# Residue changes in a minibinder against a GNAT acetyltransferase

The target was a bacterial acetyltransferase (GNAT) family protein.

Target sequence: MLLEIESLLKEVDDEFIPSLSSLVNLAEYSQKLHKNATIFSNHDRGKLVALLAVYRTDTVNKVAYCPMLAVAKTHRSYGLGASLVRSAIELLKKTEFRIFRLEVYKTNLGVLAFYKKLGFSIESETESSVFLELNLDQNS

Starting minibinder sequence: DPEVERLAEELFEMAREKGWEFVKYDRANNLVVFYDPEKDELEFYDIAYDPKEGRWRVWKIYYIIN

Co-folded model of the target and the binder:
């Protein structure tokens, strides 16, 4: 799994602006995800083709955080990313999390639209980023 | 879509045979969710159209808790 995570992140690295590898060491980042996150995945013929990582460590405030969603270029337009997020939402509701939070760089315009369509809303901004949240207590 | 409903029915039958409990069928997003009481785990299935094969497919979504 760890090597597959790193391979997927390398494949999609340059689709981020700024690129992932300009911000983090991909091998170290992949190890952090593999060690610390709940990982949702799709496989096709045994190959990892989509990954959603969720940190569920803040059990005091019951805030979950998504550091990464990646989908292989060959498997775009199948809705795999949205399905992973929706599955994570169901698990988070079952385990009584209140908020699902993530950060999107403002330069990643399509990603903002993607999460807004899934029901996330802007909670706050920095100079370069938007923080999005989904309230898990609300009926949708 | 009748093919989506047929695939969903196959999933319901599989879940019944495994002793899984029904949780949710989100028809708008074609997501089917069961609960496995023996493992205390959710089981996620996505029904998505595969344009390369020209048919609907069932995708198992896996998760690992660390």
């Amino acid at each position: 799994m760890l090597l597959e995570i790193e391979s997927l992140l390398k494949e999609v690295d340059d689709e981020f602006i700024p690129s992932l590898s300009s911000l983090v060491n991909l091998a170290e980042y992949s190890q952090k995800l593999h060690k610390n996150a709940t990982i949702f995945s799709n496989h096709d013929r045994g190959k990892l083709v989509a990954l959603l990582a969720v940190y569920r460590t803040d059990t005091v405030n019951k805030v979950a955080y998504c550091p990464m969603l990646a989908v292989a270029k060959t498997h775009r337009s199948y809705g795999l990313g949205a399905s992973l997020v929706r599955s994570a939402i169901e698990l988070l509701k079952k385990t009584e999390f209140r908020i699902f939070r993530l950060e999107v760089y403002k330069t990643n315009l399509g990603v903002l639209a993607f999460y807004k369509k899934l029901g996330f809303s802007i909670e706050s901004e920095t100079e370069s980023s938007v923080f999005l949240e989904l309230n898990l207590d609300q009926n949708s | 879509d009748p093919e989506v409903e047929r695939l969903a029915e196959e999933l319901f039958e599989m879940a019944r045979e495994k002793g899984w409990e029904f949780v949710k069928y989100d028809r708008a997003n074609n997501l089917v969710v069961f609960y496995d009481p023996e493992k205390d785990e959710l089981e996620f299935y996505d029904i998505a159209y595969d344009p390369k094969e020209g048919r609907w497919r069932v995708w198992k979504i896996y998760y690992i808790i660390n």

All structures and binding outcomes described here were predicted by computation, and none was measured.

## 1. A28P/V33T

A28P/V33T strengthened predicted binding over the starting design and became the working design. Binder loop position 28 made no lasting contact as alanine or proline, and the change at 33, on strand 2, removed only a marginal contact with target E90. The contacts did not explain the gain.

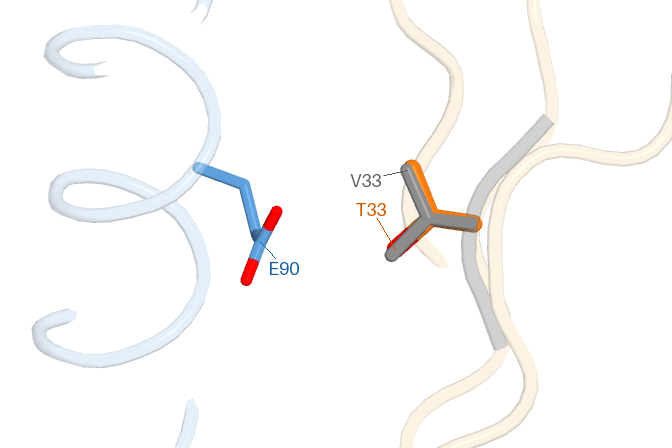
Binder change V33T near target E90, with the old side chain gray, the new one orange and target residues blue. Only one of the repeated predictions is pictured each time, with dashes for its possible hydrogen bonds; the text counts only contacts that most of the models share.

## 2. F44T/I64V

Predicted binding was weaker with F44T/I64V, and the candidate was dropped. On binder strand 3, F44 had rested against target S87 and E90, whereas the smaller threonine reached only S87. Binder V64 kept the main-chain hydrogen bond to target I39, so reduced packing at 44 was the likelier cause, although the changes were not separated.

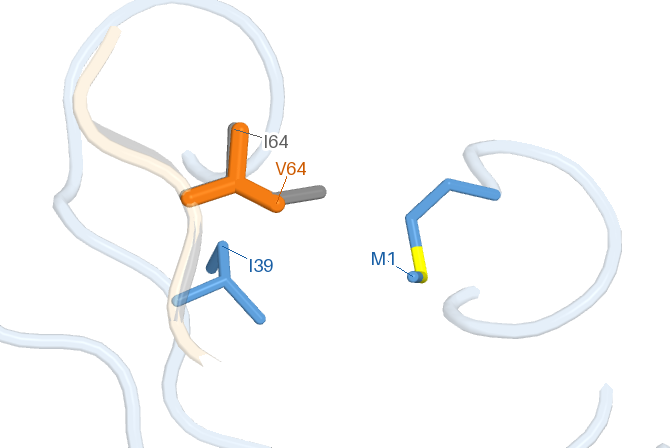
Binder change I64V with target M1 and I39.

## 3. F44K

F44K alone made predicted binding far weaker and was discarded. The candidate could not be placed reliably on the target, leaving the lysine's contacts unknown. A flexible, charged chain may have been a poor substitute for the ring that lay against target S87 and E90, despite the glutamate's opposite charge.

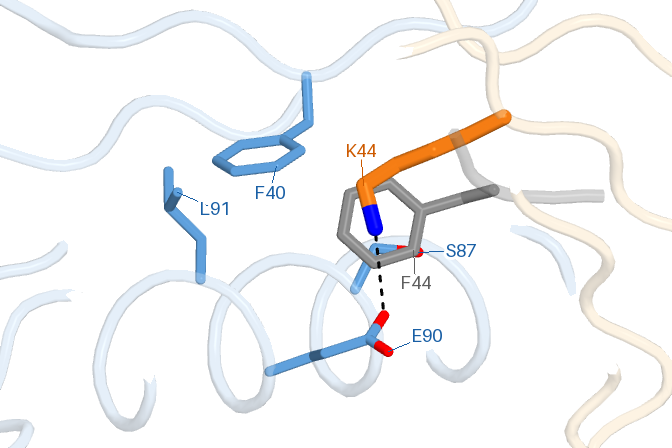
Binder change F44K with target F40, S87, E90 and L91.

## 4. D46Y

With D46Y, predicted binding was far stronger, and the change entered the working design. The aspartate on binder strand 3 had touched and hydrogen-bonded to target S83. Tyrosine still lay against S83, but also covered target G79 and L80 and hydrogen-bonded to the backbone of target Y78. Its length and chemistry probably suited this junction of loop and helix, with the ring supplying packing surface and the hydroxyl reaching the main chain.

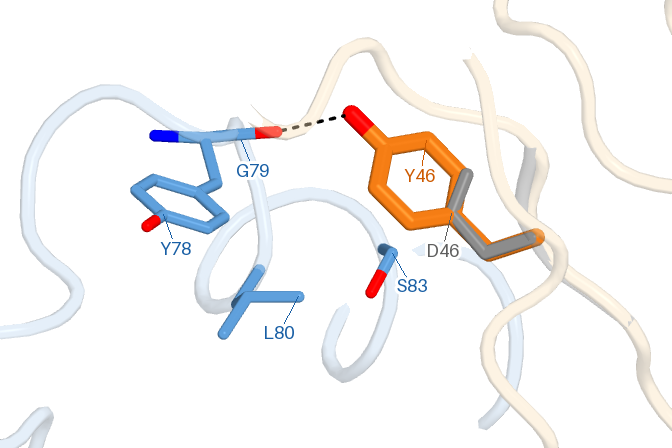
Binder change D46Y with target Y78, G79, L80 and S83.

## 5. Y62R/Y63G

Y62R/Y63G gave much weaker predicted binding and was not kept. On binder strand 5, R62 preserved the backbone pairing with target S41 and added contact with target H43. Glycine at 63, however, gave up the tyrosine's packing against target F40 and L91 and merely grazed target I39. Uncovering that hydrophobic patch plausibly dominated, and glycine may also have loosened the strand.

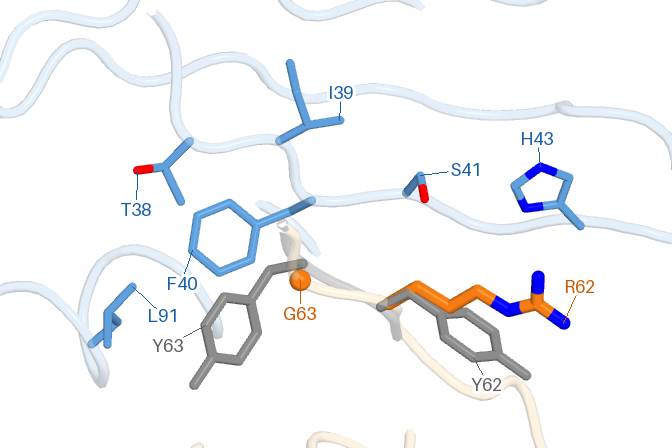
Binder changes Y62R/Y63G with target T38, I39, F40, S41, H43 and L91.

## 6. K24E/D50A/E53D

K24E/D50A/E53D weakened predicted binding, so the working design stood. Binder K24 had formed a salt bridge with target E90, and glutamate put like charges together there. Binder A50 still touched target Y78 but lacked the aspartate's hydrogen bond, while binder D53 preserved the salt bridge to target R45. Either the charge reversal or the missing hydrogen bond could have accounted for the decline.

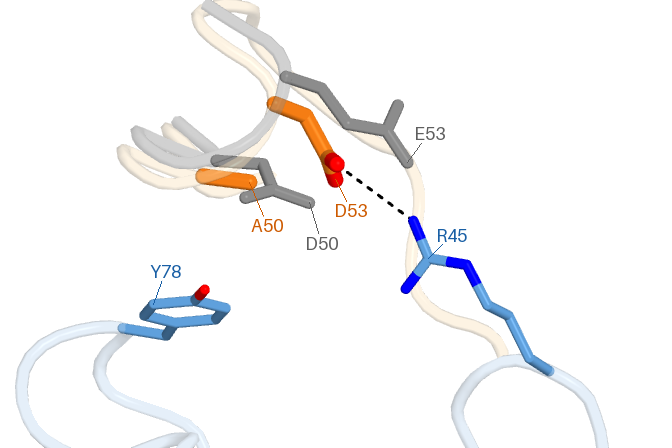
Binder changes D50A/E53D with target R45 and Y78.

## 7. L31E/F44W/E53F

Predicted binding was far weaker for L31E/F44W/E53F, which was rejected. Binder E31 gained a salt bridge to target R86, and binder W44 extended to target F40 and L91 while hydrogen-bonding to target E90. Against these gains, binder F53 lost the salt bridge to target R45, and binder N29 lost its hydrogen bond to target R86. Those losses or strain from the bulky tryptophan may have mattered, but the contacts did not clearly explain so large a decline.

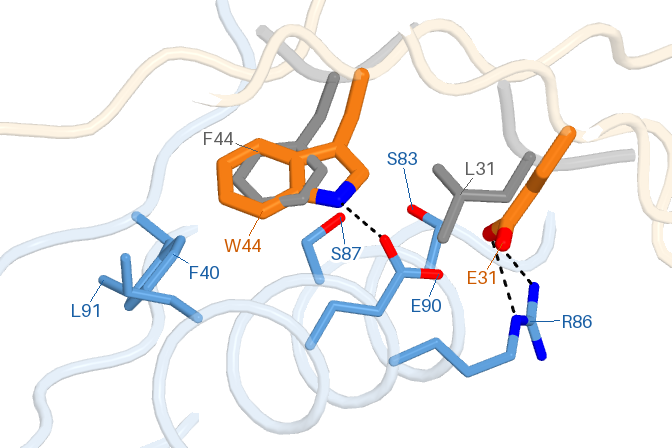
Binder changes L31E/F44W with target F40, S83, R86, S87, E90 and L91.

## 8. I65L

I65L left predicted binding essentially unchanged and was not adopted. Near the binder's C-terminus, both isomers only brushed target T38 and R56, with leucine also skimming target L91. Neither side chain could hydrogen-bond to those polar neighbors, and added packing of binder N66 against target K35 and A37 brought no evident benefit.

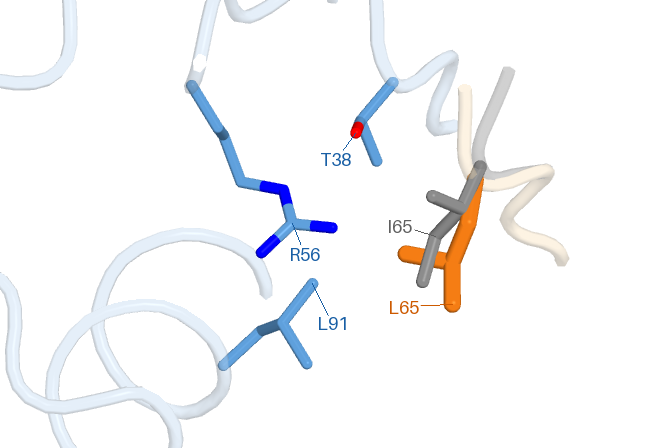
Binder change I65L with target T38, R56 and L91.

## 9. T33V/E53K/W59F

The candidate T33V/E53K/W59F was about level with the working design in predicted binding and was set aside. Binder V33 made no persistent contact, and binder K53 lost the salt bridge to target R45. On binder strand 4, F59 stayed against target Y78 and L80 but lacked the tryptophan's contacts with target D44 and H75. The changes may have been individually neutral or may have offset one another.

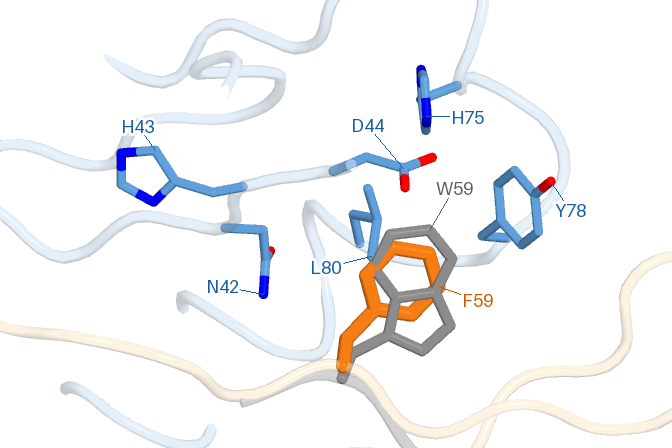
Binder change W59F with target D44, H75, Y78, L80 and nearby residues.

## 10. E3G/E10K/Y46H

E3G/E10K/Y46H resulted in weaker predicted binding and was dropped. Positions 3 and 10, on the binder's helix, had no stable contact with the target. Binder H46 touched target G79 and hydrogen-bonded to target S83, but no longer reached target L80 or the Y78 backbone. This fitted a need for tyrosine's reach, although glycine could also have destabilized the helix.

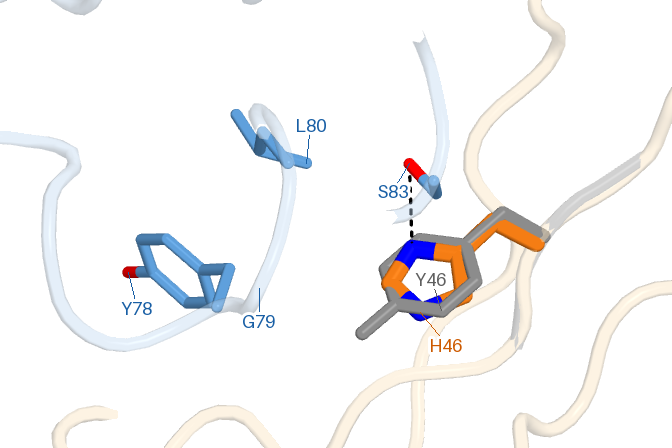
Binder change Y46H with target Y78, G79, L80 and S83.

## 11. L31V/I61P

L31V/I61P greatly weakened predicted binding and was discarded. The shorter valine at binder position 31 lost contact with target R86. In a binder loop, I61 had sat against S83, L84 and S87 of the target helix, while proline retained only L84. Both changes thinned the packing on this helix, and proline may also have distorted the entry into binder strand 5.

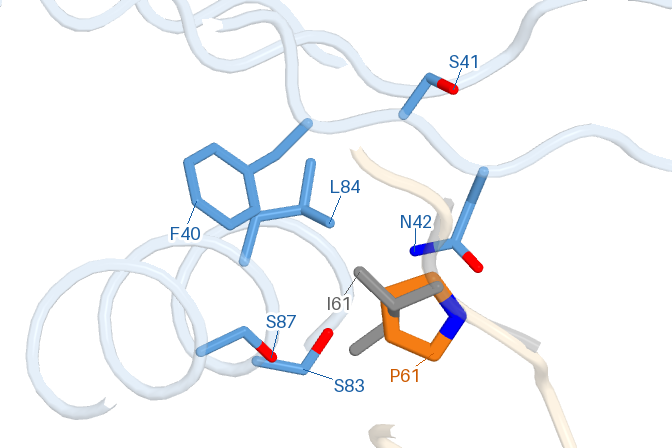
Binder change I61P with target S83, L84, S87 and nearby strand residues.

## 12. L31S/K52Y

With L31S/K52Y, predicted binding was weaker, and neither change was kept. Binder S31 made only glancing contact with target R86. Binder Y52 lost the lysine's hydrogen bond to the backbone of target T74 and scarcely reached target R45 and Y78. Binder I61 also drew away from target S87. As with valine, a shorter side chain at 31 may have been unable to support the arginine.

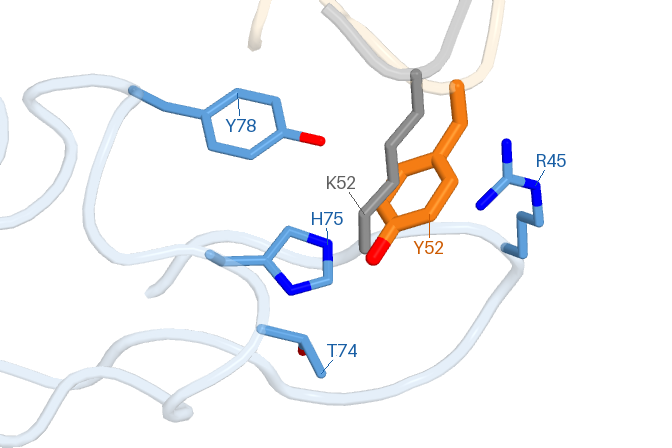
Binder change K52Y with target R45, T74, H75 and Y78.

## 13. D40T/F44L

D40T/F44L was predicted to bind more weakly and was not carried forward. Binder T40 lost what had been a faint contact with target K94. Binder L44 met target S87 and E90 as phenylalanine had, so the contacts offered little explanation. A flat ring may have fitted this helix face better than a branched chain, or the acid near target K94 may have contributed.

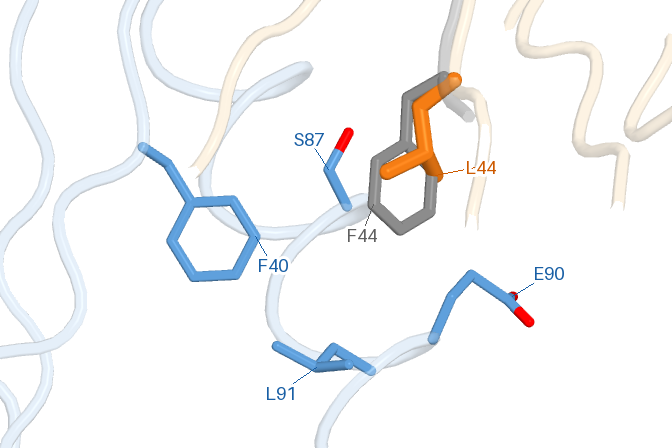
Binder change F44L with target F40, S87, E90 and L91.

## 14. I61F/Y62F

Much weaker predicted binding followed I61F/Y62F, and the working design was retained. Binder F61 picked up target N42 and L80 and kept S83 and L84, but lost S87. Binder F62 maintained the backbone bond to target S41. The larger ring at 61 probably fitted poorly between the target's strand and helix, though an effect of removing the hydroxyl at 62 could not be excluded.

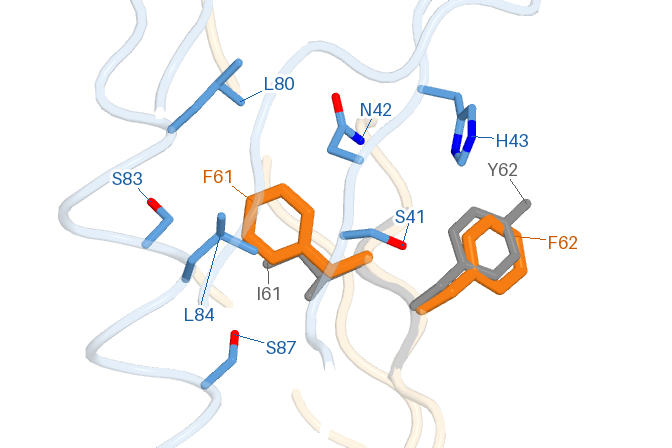
Binder changes I61F/Y62F with target S41, N42, H43, L80, S83, L84 and S87.

## 15. K18E/W59F/I65T

K18E/W59F/I65T produced stronger predicted binding and became the working design. Binder position 18 made no lasting contact before or after, and binder F59 kept target D44, Y78 and L80 while losing H75. Binder T65 hydrogen-bonded to target T38 and R56, which isoleucine had only brushed. Binder Y63 also gained contact with target T38, and binder K60 a backbone hydrogen bond to target N42. The polar match at 65 was the most plausible source of the gain, but it was not tested alone.

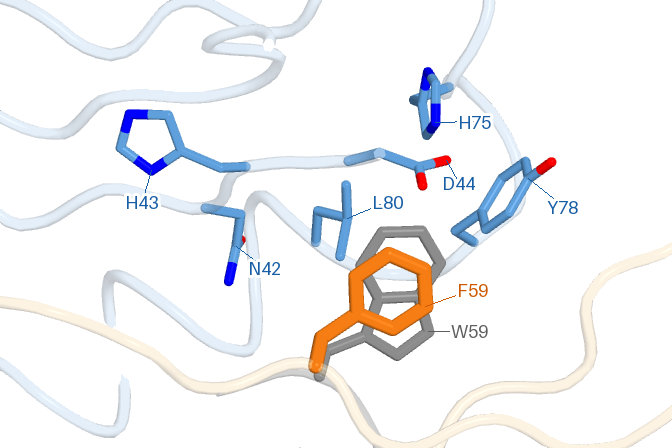
Binder change W59F with target N42, H43, D44, H75, Y78 and L80.

## 16. N29V/L42R/Y63L

Predicted binding weakened with N29V/L42R/Y63L, which was rejected. Binder V29 still touched target R86 but lost the hydrogen bond. Binder R42 gave up contact with target L91 and placed a positive charge beside target K94, which also lost its contact with binder Y35. Binder L63 kept target F40 and L91 but not T38. Charge repulsion was thus one of several possible causes.

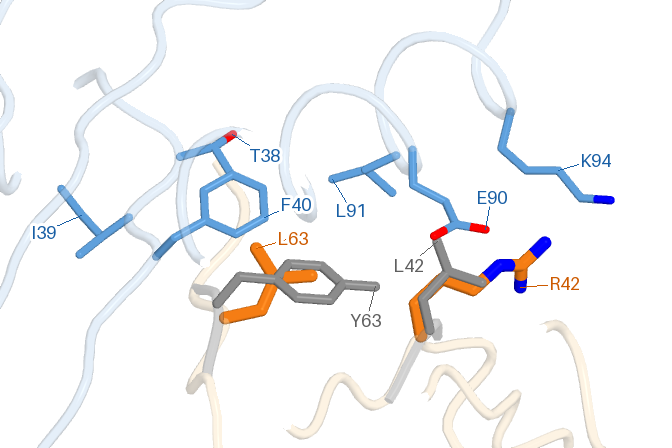
Binder changes L42R/Y63L with target T38, I39, F40, E90, L91 and K94.

## 17. N29W

N29W made no appreciable difference to predicted binding and was not adopted. Tryptophan in this binder loop lost the hydrogen bond to target R86 but spread across target A82, R86, K117 and L118. Target R86 also gained a salt bridge with binder D26 while coming close to the like charge of binder K24. Gains and losses apparently balanced.

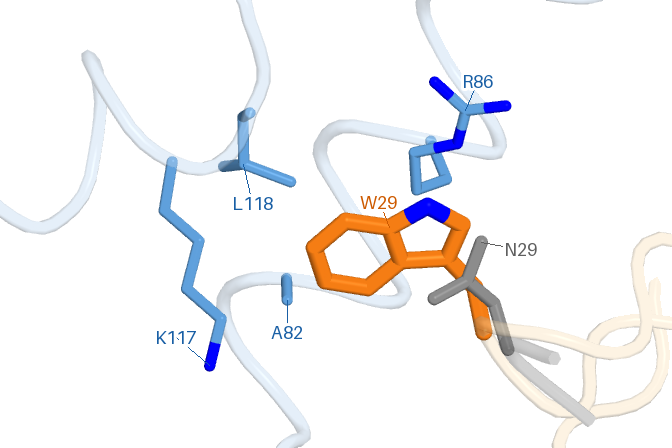
Binder change N29W with target A82, R86, K117 and L118.

## 18. A48Y

A48Y led to weaker predicted binding and was dropped. On binder strand 3, alanine had hardly reached target Y78, whereas tyrosine pressed against it. Binder D50 and F59, however, lost their contacts with that residue, including the D50 hydrogen bond. The new ring appeared to displace interactions worth more than its own.

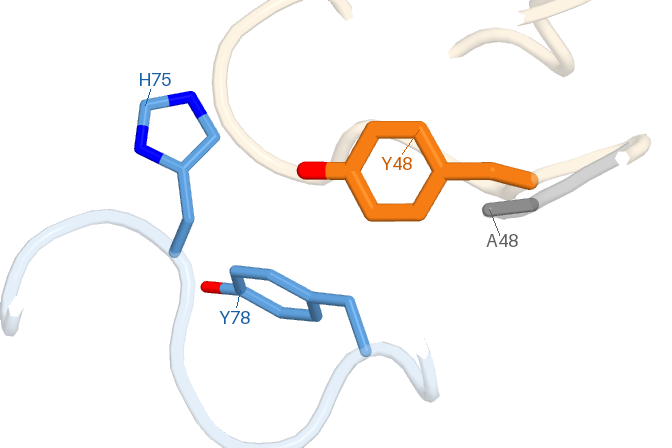
Binder change A48Y with target H75 and Y78.

## Final design and target preferences

The best design was candidate 15, which carried K18E/A28P/V33T/D46Y/W59F/I65T relative to the start. Its predicted binding was far stronger than that of the starting design, and its interface was modelled with confidence.

Final sequence: DPEVERLAEELFEMAREEGWEFVKYDRPNNLVTFYDPEKDELEFYYIAYDPKEGRWRVFKIYYITN

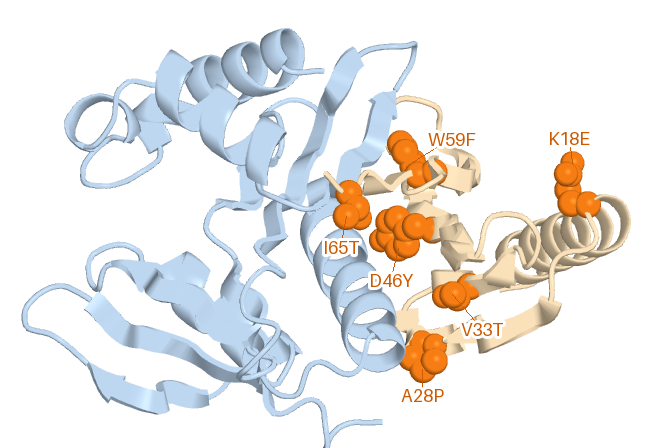
The whole final complex, with the target pale blue, the binder pale orange and side chains that differ from the start as orange spheres.

The predictions favored a binder that paired its backbone at 62 and 64 with target S41 and I39 and laid well-fitted nonpolar side chains along the neighboring target helix. The clearest preferences, each supported by a single change, were tyrosine at binder position 46, reaching the target Y78 backbone, and phenylalanine at 44, against target S87 and E90. Combined changes suggested keeping binder I61 against the helix, L31 against target R86, L42 against target L91 and K94, and Y63 over target F40 and L91. Either phenylalanine or tryptophan appeared acceptable at binder position 59.

Around this core, the favored designs had complementary polar groups, though their benefit was not isolated. These included binder K24 opposite target E90, binder D50 and K52 hydrogen-bonding to target Y78 and T74, and binder T65 beside target T38 and R56. The predictions disfavored lysine at binder position 44 and a crowding ring at 48, along with candidates that shortened 31 or 63, reshaped 61, or put like charges near target E90 or K94. Extra contact alone did not ensure stronger predicted binding, particularly where it displaced existing packing or hydrogen bonds.